# Designing a minibinder against a mycobacterial helicase

How can a small protein cover exposed aromatic rings while also satisfying the charged groups beside them? That is the problem posed by this site on a superfamily II DNA helicase from Mycobacteriales, possibly a single domain of the enzyme. Its helices and strands mix tryptophans, which offer broad nonpolar faces, with arginines, which are costly to bury without polar partners.

Target sequence: MAEVFVIDRILTKPGQTRRFVDRYLAEYAPGARERGMTLQNVLVSPPIWFDDQSNTVTITWSLPSPLAWWQMTWQGRPDATVGQWWSAIDELVVERTRSVAAAAHDVDALCGEATDV

Starting binder, 79 residues: MSKEERDEEIIEYAKKAIIAVKELLENEELSDEEIYDIGFDKAGEALKLLVEAGVDNKKIIQSLLFLLFELQDKANVFY

Computed backbone of the complex, before any changes:
């Protein structure tokens, strides 16, 4: 089974990037680890804590398989506290996206068997 | 019921779920969030049944996971 990644891309409100990163790691990350995600990196772009400009924060998590990703999501979906956290953190966020990805060299193996019912 | 008969029933359920979610993804009247909510439950329940019964049908499992990836990508949900 091929490793998959969950990638959060967060455009922070001006001046809010350090506060966002601190709360994400202190408040969100423990539950995410309990649901099976391993934190790979947290990247801040540009690499400056602006006082009154926005940053893009990119957080990458890994899971050992697509099935592990489904299990993580299945566990988190009925947990209202997870959704409430994301709603609350939006006070610091302009926009956010979450992507699920795999290494390019794994994609044929992931998709080659899923063409038909 | 024999294990083989139960497994085949779960496989048929999963095939129906795949068809239903594929049709759902083309629905133009529902929001992306509504499509995710319905589709994730349908594909997720089928996948749960396969996993719990130990039914190792790789093609069906991958088809369900691919649909779950599409649902996630379309709806931009966070958990």
């Amino acid at each position: 089974m091929a490793e998959v990644f969950v990638i959060d891309r967060i455009l922070t409100k001006p001046g809010q990037t350090r506060r966002f990163v601190d709360r994400y790691l202190a408040e969100y990350a423990p539950g995410a680890r309990e649901r099976g995600m391993t934190l790979q990196n947290v990247l801040v772009s540009p690499p400056i804590w602006f006082d009154d400009q926005s940053n893009t924060v990119t957080i990458t998590w890994s899971l050992p398989s697509p099935l592990a990703w489904w299990q993580m999501t299945w566990q988190g979906r009925p947990d209202a506290t997870v959704g409430q956290w994301w709603s609350a953190i939006d006070e610091l966020v302009v926009e956010r996206t979450r992507s699920v990805a795999a290494a390019a060299h794994d994609v044929d193996a992931l998709c080659g068997e899923a063409t038909d019912v | 019921m024999s294990k083989e008969e139960r497994d085949e029933e779960i496989i048929e359920y999963a095939k129906k779920a795949i068809i239903a979610v594929k049709e759902l993804l083309e629905n133009e009247e529902l929001s992306d969030e509504e499509i995710y909510d319905i589709g994730f439950d349908k594909a997720g329940e089928a996948l749960k049944l396969l996993v719990e019964a130990g039914v190792d049908n790789k093609k069906i499992i991958q088809s369900l996971l691919f649909l779950l990836f599409e649902l996630q990508d379309k709806a931009n949900v966070f958990y």

All structures and binding outcomes here are computed, not measured. Each trial modifies the parent sequence, meaning the best design so far. Replaced residues always belong to the binder, and the residues they touch belong to the target.

## Trial 1

We replace L with A at position 65, F with I at 69, and F with E at 78. In helix 3, L65 touches target P66, and F69 meets P66, W69 and V100. F78, in the terminal loop, lies against D8, W86, R96, T97 and R98.

Against the parent sequence, the variant is predicted to bind far more weakly. A65 and I69 keep their partners. E78 forms a salt bridge with R96 but otherwise touches only W86, and binder N76 loses its hydrogen bond to the R96 backbone. Lost nonpolar surface may outweigh the new charge pair.

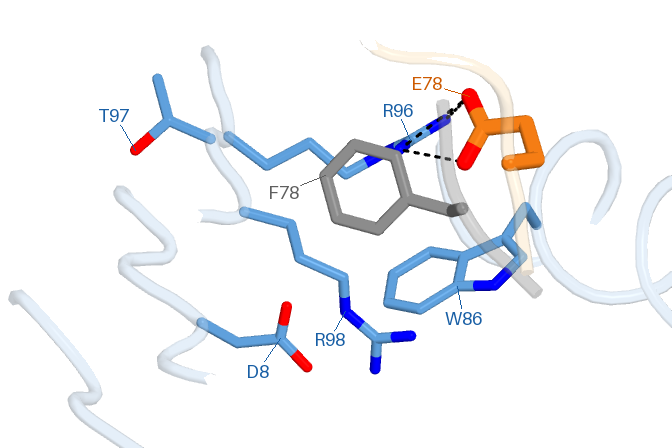
F to E at position 78 near target D8, W86 and R96 to R98, with the old side chain gray, the new one orange and the target blue. These views use one predicted model apiece and draw its polar contacts as dashes; a bond that most other predictions lack is treated as absent in the text.

## Trial 2

The replacements are F to P at position 78 and Y to D at 79. Next to F78 and its patch around target W86, Y79 rests against T73, G76 and R77, while its backbone hydrogen-bonds to Y28 and R35.

Placed in the parent sequence, the pair shifts predicted binding unfavorably. P78 reaches only W86 and R98. D79 keeps the backbone bonds but leaves G76 and R77, so the shortened side chains probably cover too little of the target.

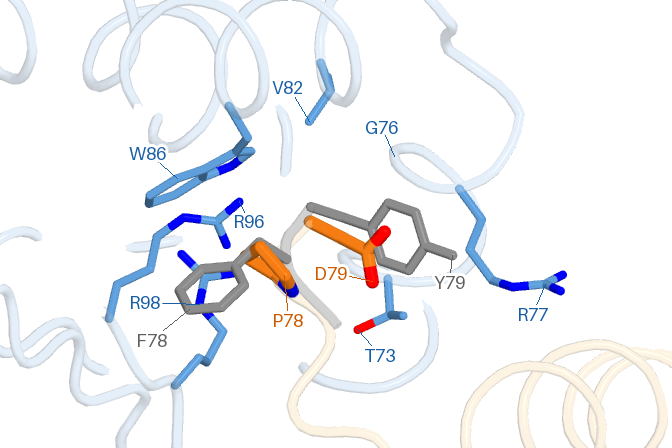
F to P at position 78 and Y to D at 79, with target T73, R77, W86 and R98.

## Trial 3

Here we change G to N at position 44, L to V at 47, and F to I at 78. In helix 2, G44 grazes target W70 and W74, and L47 contacts L67 and W70. F78 sits by W86.

This binder is a much weaker predicted hit than the parent sequence. N44 hydrogen-bonds to W70, but V47 loses L67, I78 loses D8, and binder F40 leaves W70 and W74. The new bond apparently cannot offset the poorer packing.

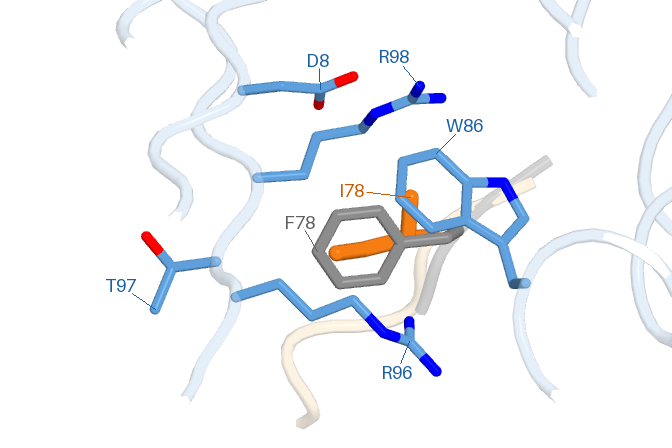
F to I at position 78, with target D8, W86 and R96 to R98.

## Trial 4

We try G to L at position 44 and Q to M at 72. G44 only skims target W70 and W74, while Q72 leans against W69.

With both included, the binder is expected to fall far short of the parent sequence. L44 meets W74 and M72 adds V100, yet binder D37 loses its bonds to R77 and F40 loses W70. Leucine may be too bulky here, displacing helix 2.

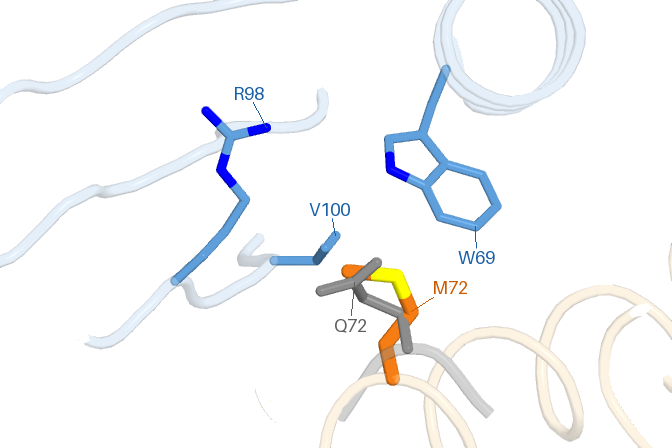
Q to M at position 72, with target W69, R98 and V100.

## Trial 5

The replacements are L to K at position 65, Q to I at 72, and F to V at 78. The old residues contact target P66, W69 and the W86 patch, respectively.

Compared with the parent sequence, predicted binding is much weaker. The complex cannot be modelled reliably, so there are no new contacts to explain the result.

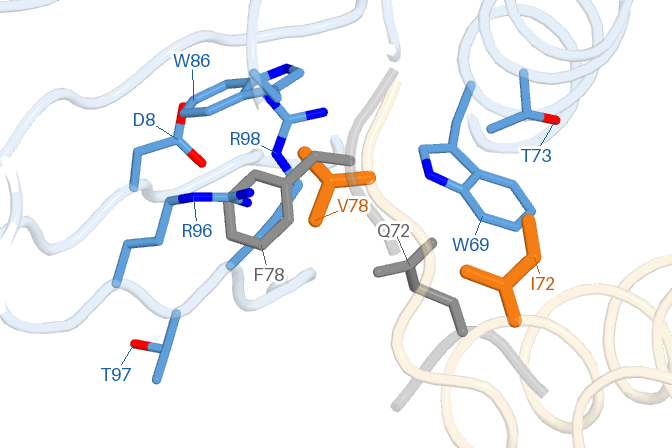
Q to I at position 72 and F to V at 78, with target W69, W86 and R96 to R98.

## Trial 6

We change K to R at position 15, I to V at 18, and Y to R at 79. In helix 1, K15 has no lasting partner and I18 touches target V117. Y79 lies along T73, G76 and R77.

These replacements leave predicted binding about where it was. Neither R15 nor V18 holds a contact, suggesting that the V117 contact matters little. R79 keeps tyrosine's partners and backbone bonds, so a long side chain may serve here without a ring.

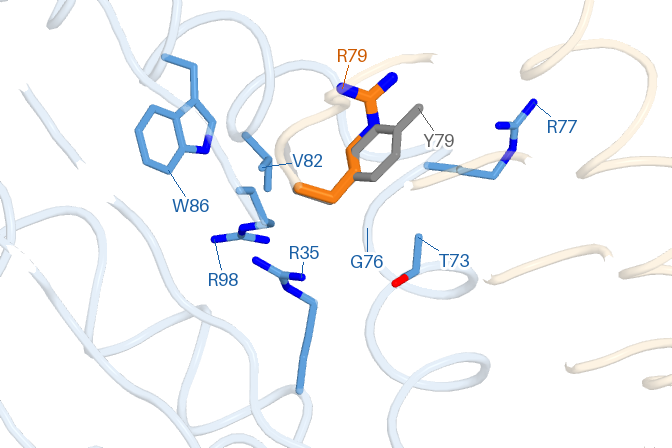
Y to R at position 79, with target R35, T73, G76 and R77.

## Trial 7

Now come K to R at position 22, G to S at 44, and F to I at 69. K22 brushes target V117, G44 grazes W70 and W74, and F69 contacts P66, W69 and V100.

The variant is a stronger predicted hit and becomes the parent sequence, carrying all three replacements forward. S44 fits against both tryptophans and hydrogen-bonds to W70. I69 gives up P66, and R22 only skirts A114 to V117. Binder L65 gains W70, and Y79 adds a hydrogen bond to R77. Serine plausibly fills a small gap without crowding it, although its contribution is not isolated.

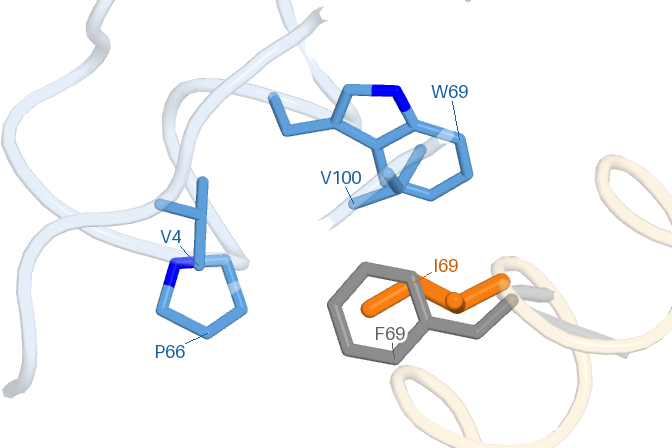
F to I at position 69, with target P66, W69 and V100.

## Trial 8

We replace Y with F at position 36, L with A at 47, and F with D at 78. Y36 lightly touches target T73 and R77, L47 meets L67 and W70, and F78 covers W86 and R96 to R98.

As long as these are included, the binder is expected to underperform the parent sequence badly. F36 settles against R77, but A47 loses L67. D78, like glutamate earlier, pairs with R96 while leaving T97 and R98, and binder N76 again loses a backbone bond. Charge seems a poor substitute for the ring.

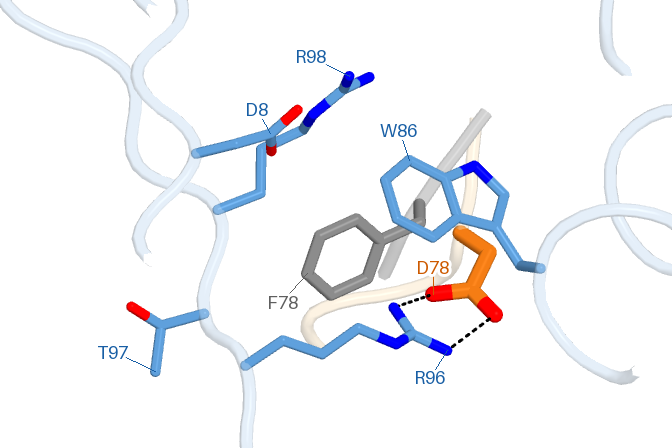
F to D at position 78, with target D8, W86 and R96 to R98.

## Trial 9

The replacements are F to H at position 40 and F to L at 78. F40 spans target W70, T73, W74 and R77, and F78 adjoins W86 and R96 to R98.

Relative to the parent sequence, the variant is modelled as binding far more weakly. H40 hydrogen-bonds to T73 but loses W70, and binder Y79 loses its bond to R77. L78 keeps the same neighbors, so any cost there may reflect shape, since leucine lacks a flat face.

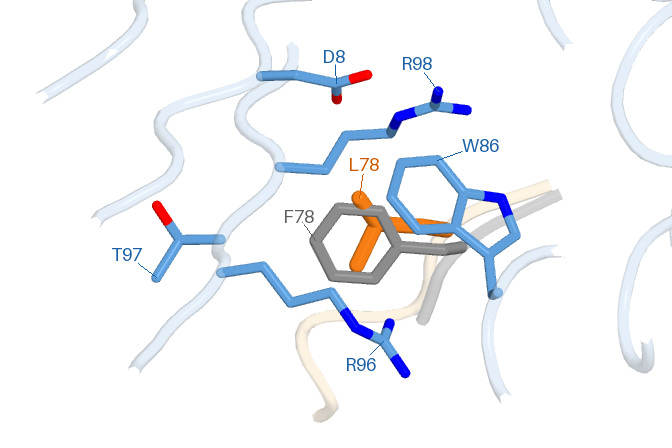
F to L at position 78, with target D8, W86 and R96 to R98.

## Trial 10

We try F to W at position 40, S to V at 44, and L to V at 65. F40 and S44 both touch target W70 and W74, with S44 hydrogen-bonding to W70. L65 contacts M1, P66, L67 and W70.

Together they shift predicted binding sharply for the worse. W40 trades W70 and W74 for W69, V44 lacks the hydrogen bond, and V65 touches only P66 and W69. Binder D37 also releases R77. The larger ring and branched valines probably disturb the fit around W70.

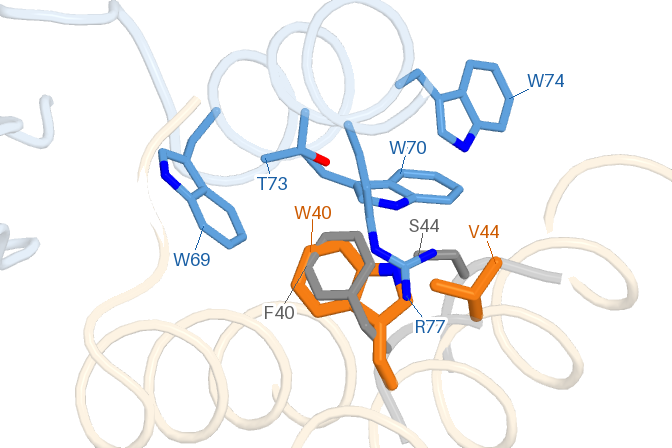
F to W at position 40 and S to V at 44, with target W69, W70, W74 and R77.

## Trial 11

Here we change K to L at position 15, L to E at 65, and L to V at 68. K15 grazes target V117, L65 meets M1, P66, L67 and W70, and L68 lies against W69 and W70.

This binder is a far weaker predicted hit than the parent sequence. L15 contacts V117 and V68 keeps both tryptophans, but E65 and binder L47 both lose L67. A carboxylate in these nonpolar surroundings likely pays for shedding water.

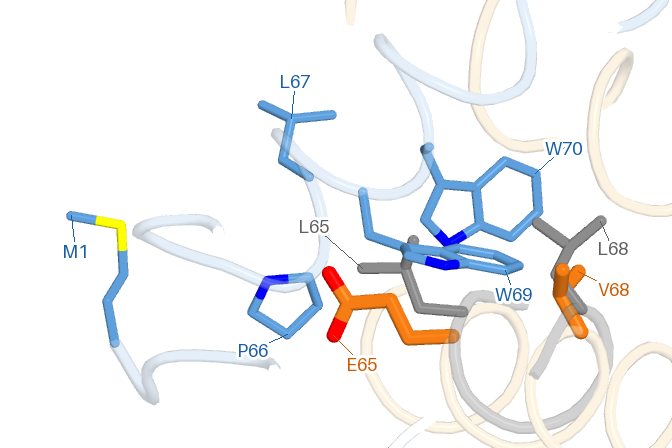
L to E at position 65 and L to V at 68, with target P66, L67, W69 and W70.

## Trial 12

The replacements are K to W at position 15, K to R at 59, and I to L at 69. K15 brushes target V117, K59 touches D116 and hydrogen-bonds to its backbone, and I69 contacts W69 and V100.

With these included, the binder is expected to track the parent sequence closely. W15 rests on V117, R59 loses D116, and L69 keeps isoleucine's partners. The target's tail seems to contribute little, and either aliphatic shape appears to fit at 69.

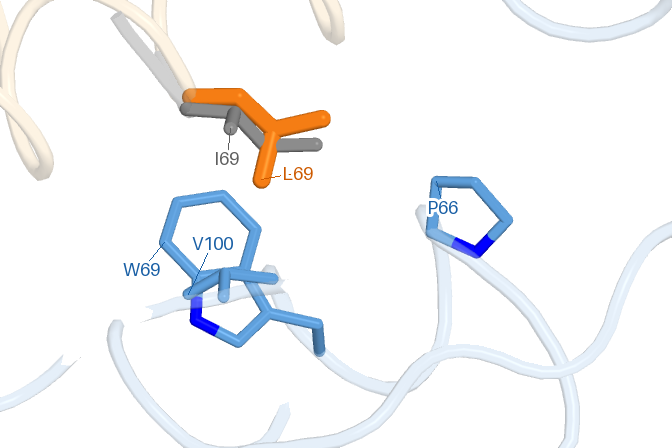
I to L at position 69, with target P66, W69 and V100.

## Trial 13

We replace D with N at position 41 and F with L at 78. D41 forms a salt bridge with target R77, while F78 covers W86 and R96 to R98.

Against the parent sequence, predicted binding is much weaker. N41 retains a hydrogen bond to R77 without the charge attraction, and binder Y79 loses its bond to that arginine. L78 keeps its neighbors. The lost charge, the lost ring or both could be responsible.

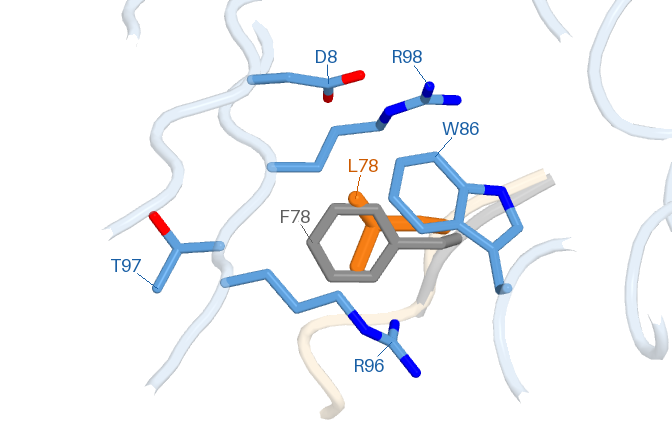
F to L at position 78, with target D8, W86 and R96 to R98.

## Trial 14

We try Q to I at position 62 and E to R at 70. Q62 touches target E113, and binder E70 has no persistent partner.

Placed in the parent sequence, they leave predicted binding essentially unchanged. I62 adds M1 and A114 without evident benefit. R70 also stays clear of the target, which probably explains why reversing the charge is tolerated.

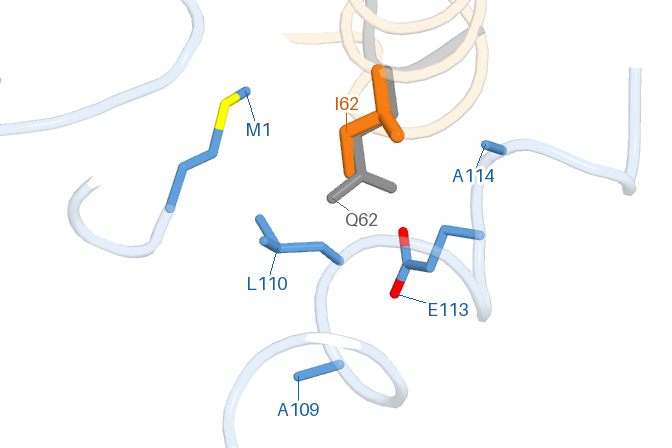
Q to I at position 62, with target M1, E113 and A114.

## Trial 15

The replacements are F to Y at position 40 and Q to M at 62. F40 contacts target W70, T73, W74 and R77, and Q62 contacts E113.

The variant is a stronger predicted hit, and both replacements pass into the new parent sequence. Y40 gives up W70 but hydrogen-bonds to T73 and the W74 backbone, while M62 adds P66 and A114. Tyrosine may suit this spot by keeping the phenyl ring, which histidine and tryptophan alter, while adding a hydroxyl. Methionine may share the credit.

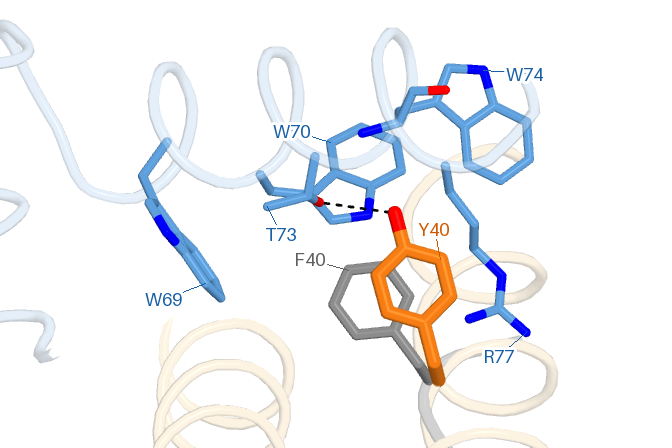
F to Y at position 40, with target W70, T73, W74 and R77.

## Trial 16

We change L to F at position 68 and F to L at 78. L68 touches target W69 and W70, and F78 meets D8, W86 and R96 to R98.

With this pair, the binder is expected to fall well behind the parent sequence. F68 keeps both tryptophans, but L78 holds only W86 and R98, and binder Q72 loses a hydrogen bond to the R98 backbone. The grip on the target's strand appears to loosen.

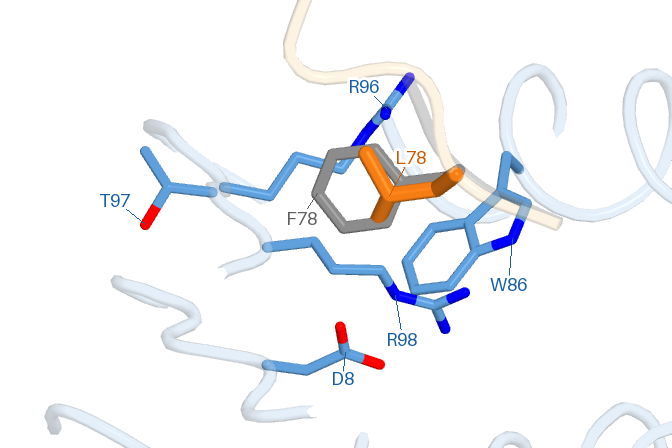
F to L at position 78, with target D8, W86 and R96 to R98.

## Trial 17

We replace K with R at position 15, L with W at 47, and F with L at 78. K15 contacts target V117, L47 contacts L67 and W70, and F78 fills the W86 patch.

Compared with the parent sequence, the variant is predicted to bind far more weakly. R15 only grazes V117. W47 adds W74, but binder S44 no longer nestles against W70 and L65 loses L67, suggesting crowding. L78 again keeps only W86 and R98.

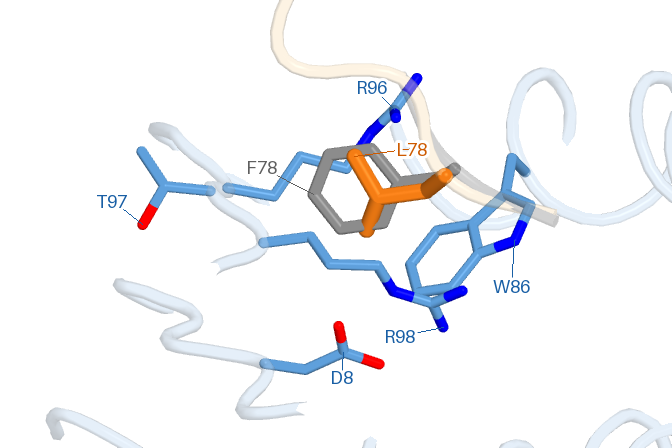
F to L at position 78, with target D8, W86 and R96 to R98.

## What this target wants

The best design comes from trial 15 and is predicted to outbind the start, with a confidently modelled interface. It carries K to R at position 22, F to Y at 40, G to S at 44, Q to M at 62, and F to I at 69.

Final sequence: MSKEERDEEIIEYAKKAIIAVRELLENEELSDEEIYDIGYDKASEALKLLVEAGVDNKKIIMSLLFLLIELQDKANVFY

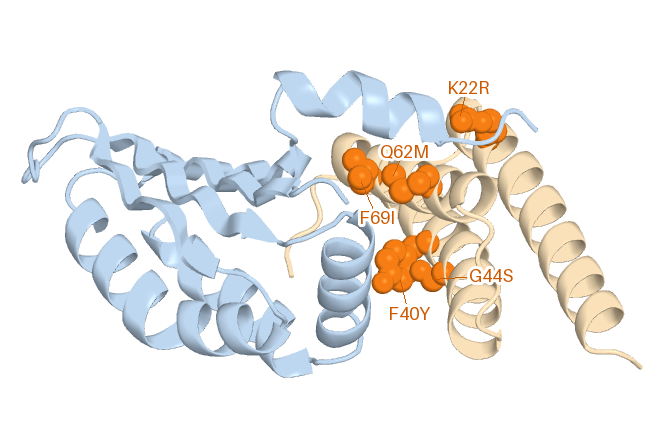
The final complex, with the target pale blue, the binder pale orange and the side chains that differ from the start as orange spheres.

The predictions most consistently favor phenylalanine at binder position 78, against target W86 and R96 to R98. Every variant lacking it fares worse, although it is never replaced alone. Beside it, binder N76 bonds to the target's backbone, and position 79 accepts a long side chain, tyrosine or arginine.

Along the target's tryptophan-rich helix, the predictions favor tyrosine at binder position 40, a small serine at 44, and leucines at 47, 65 and 68. Isoleucine or leucine suits 69, and methionine fits at 62. Aspartates at 37 and 41 complement target R77, while binder positions 15, 18, 59 and 70 appear tolerant.

The predictions argue against acidic or aliphatic residues at 78, charge at 65, anything larger than serine at 44, and resizing the interface leucines. Since these replacements come in combinations, each warning remains an inference.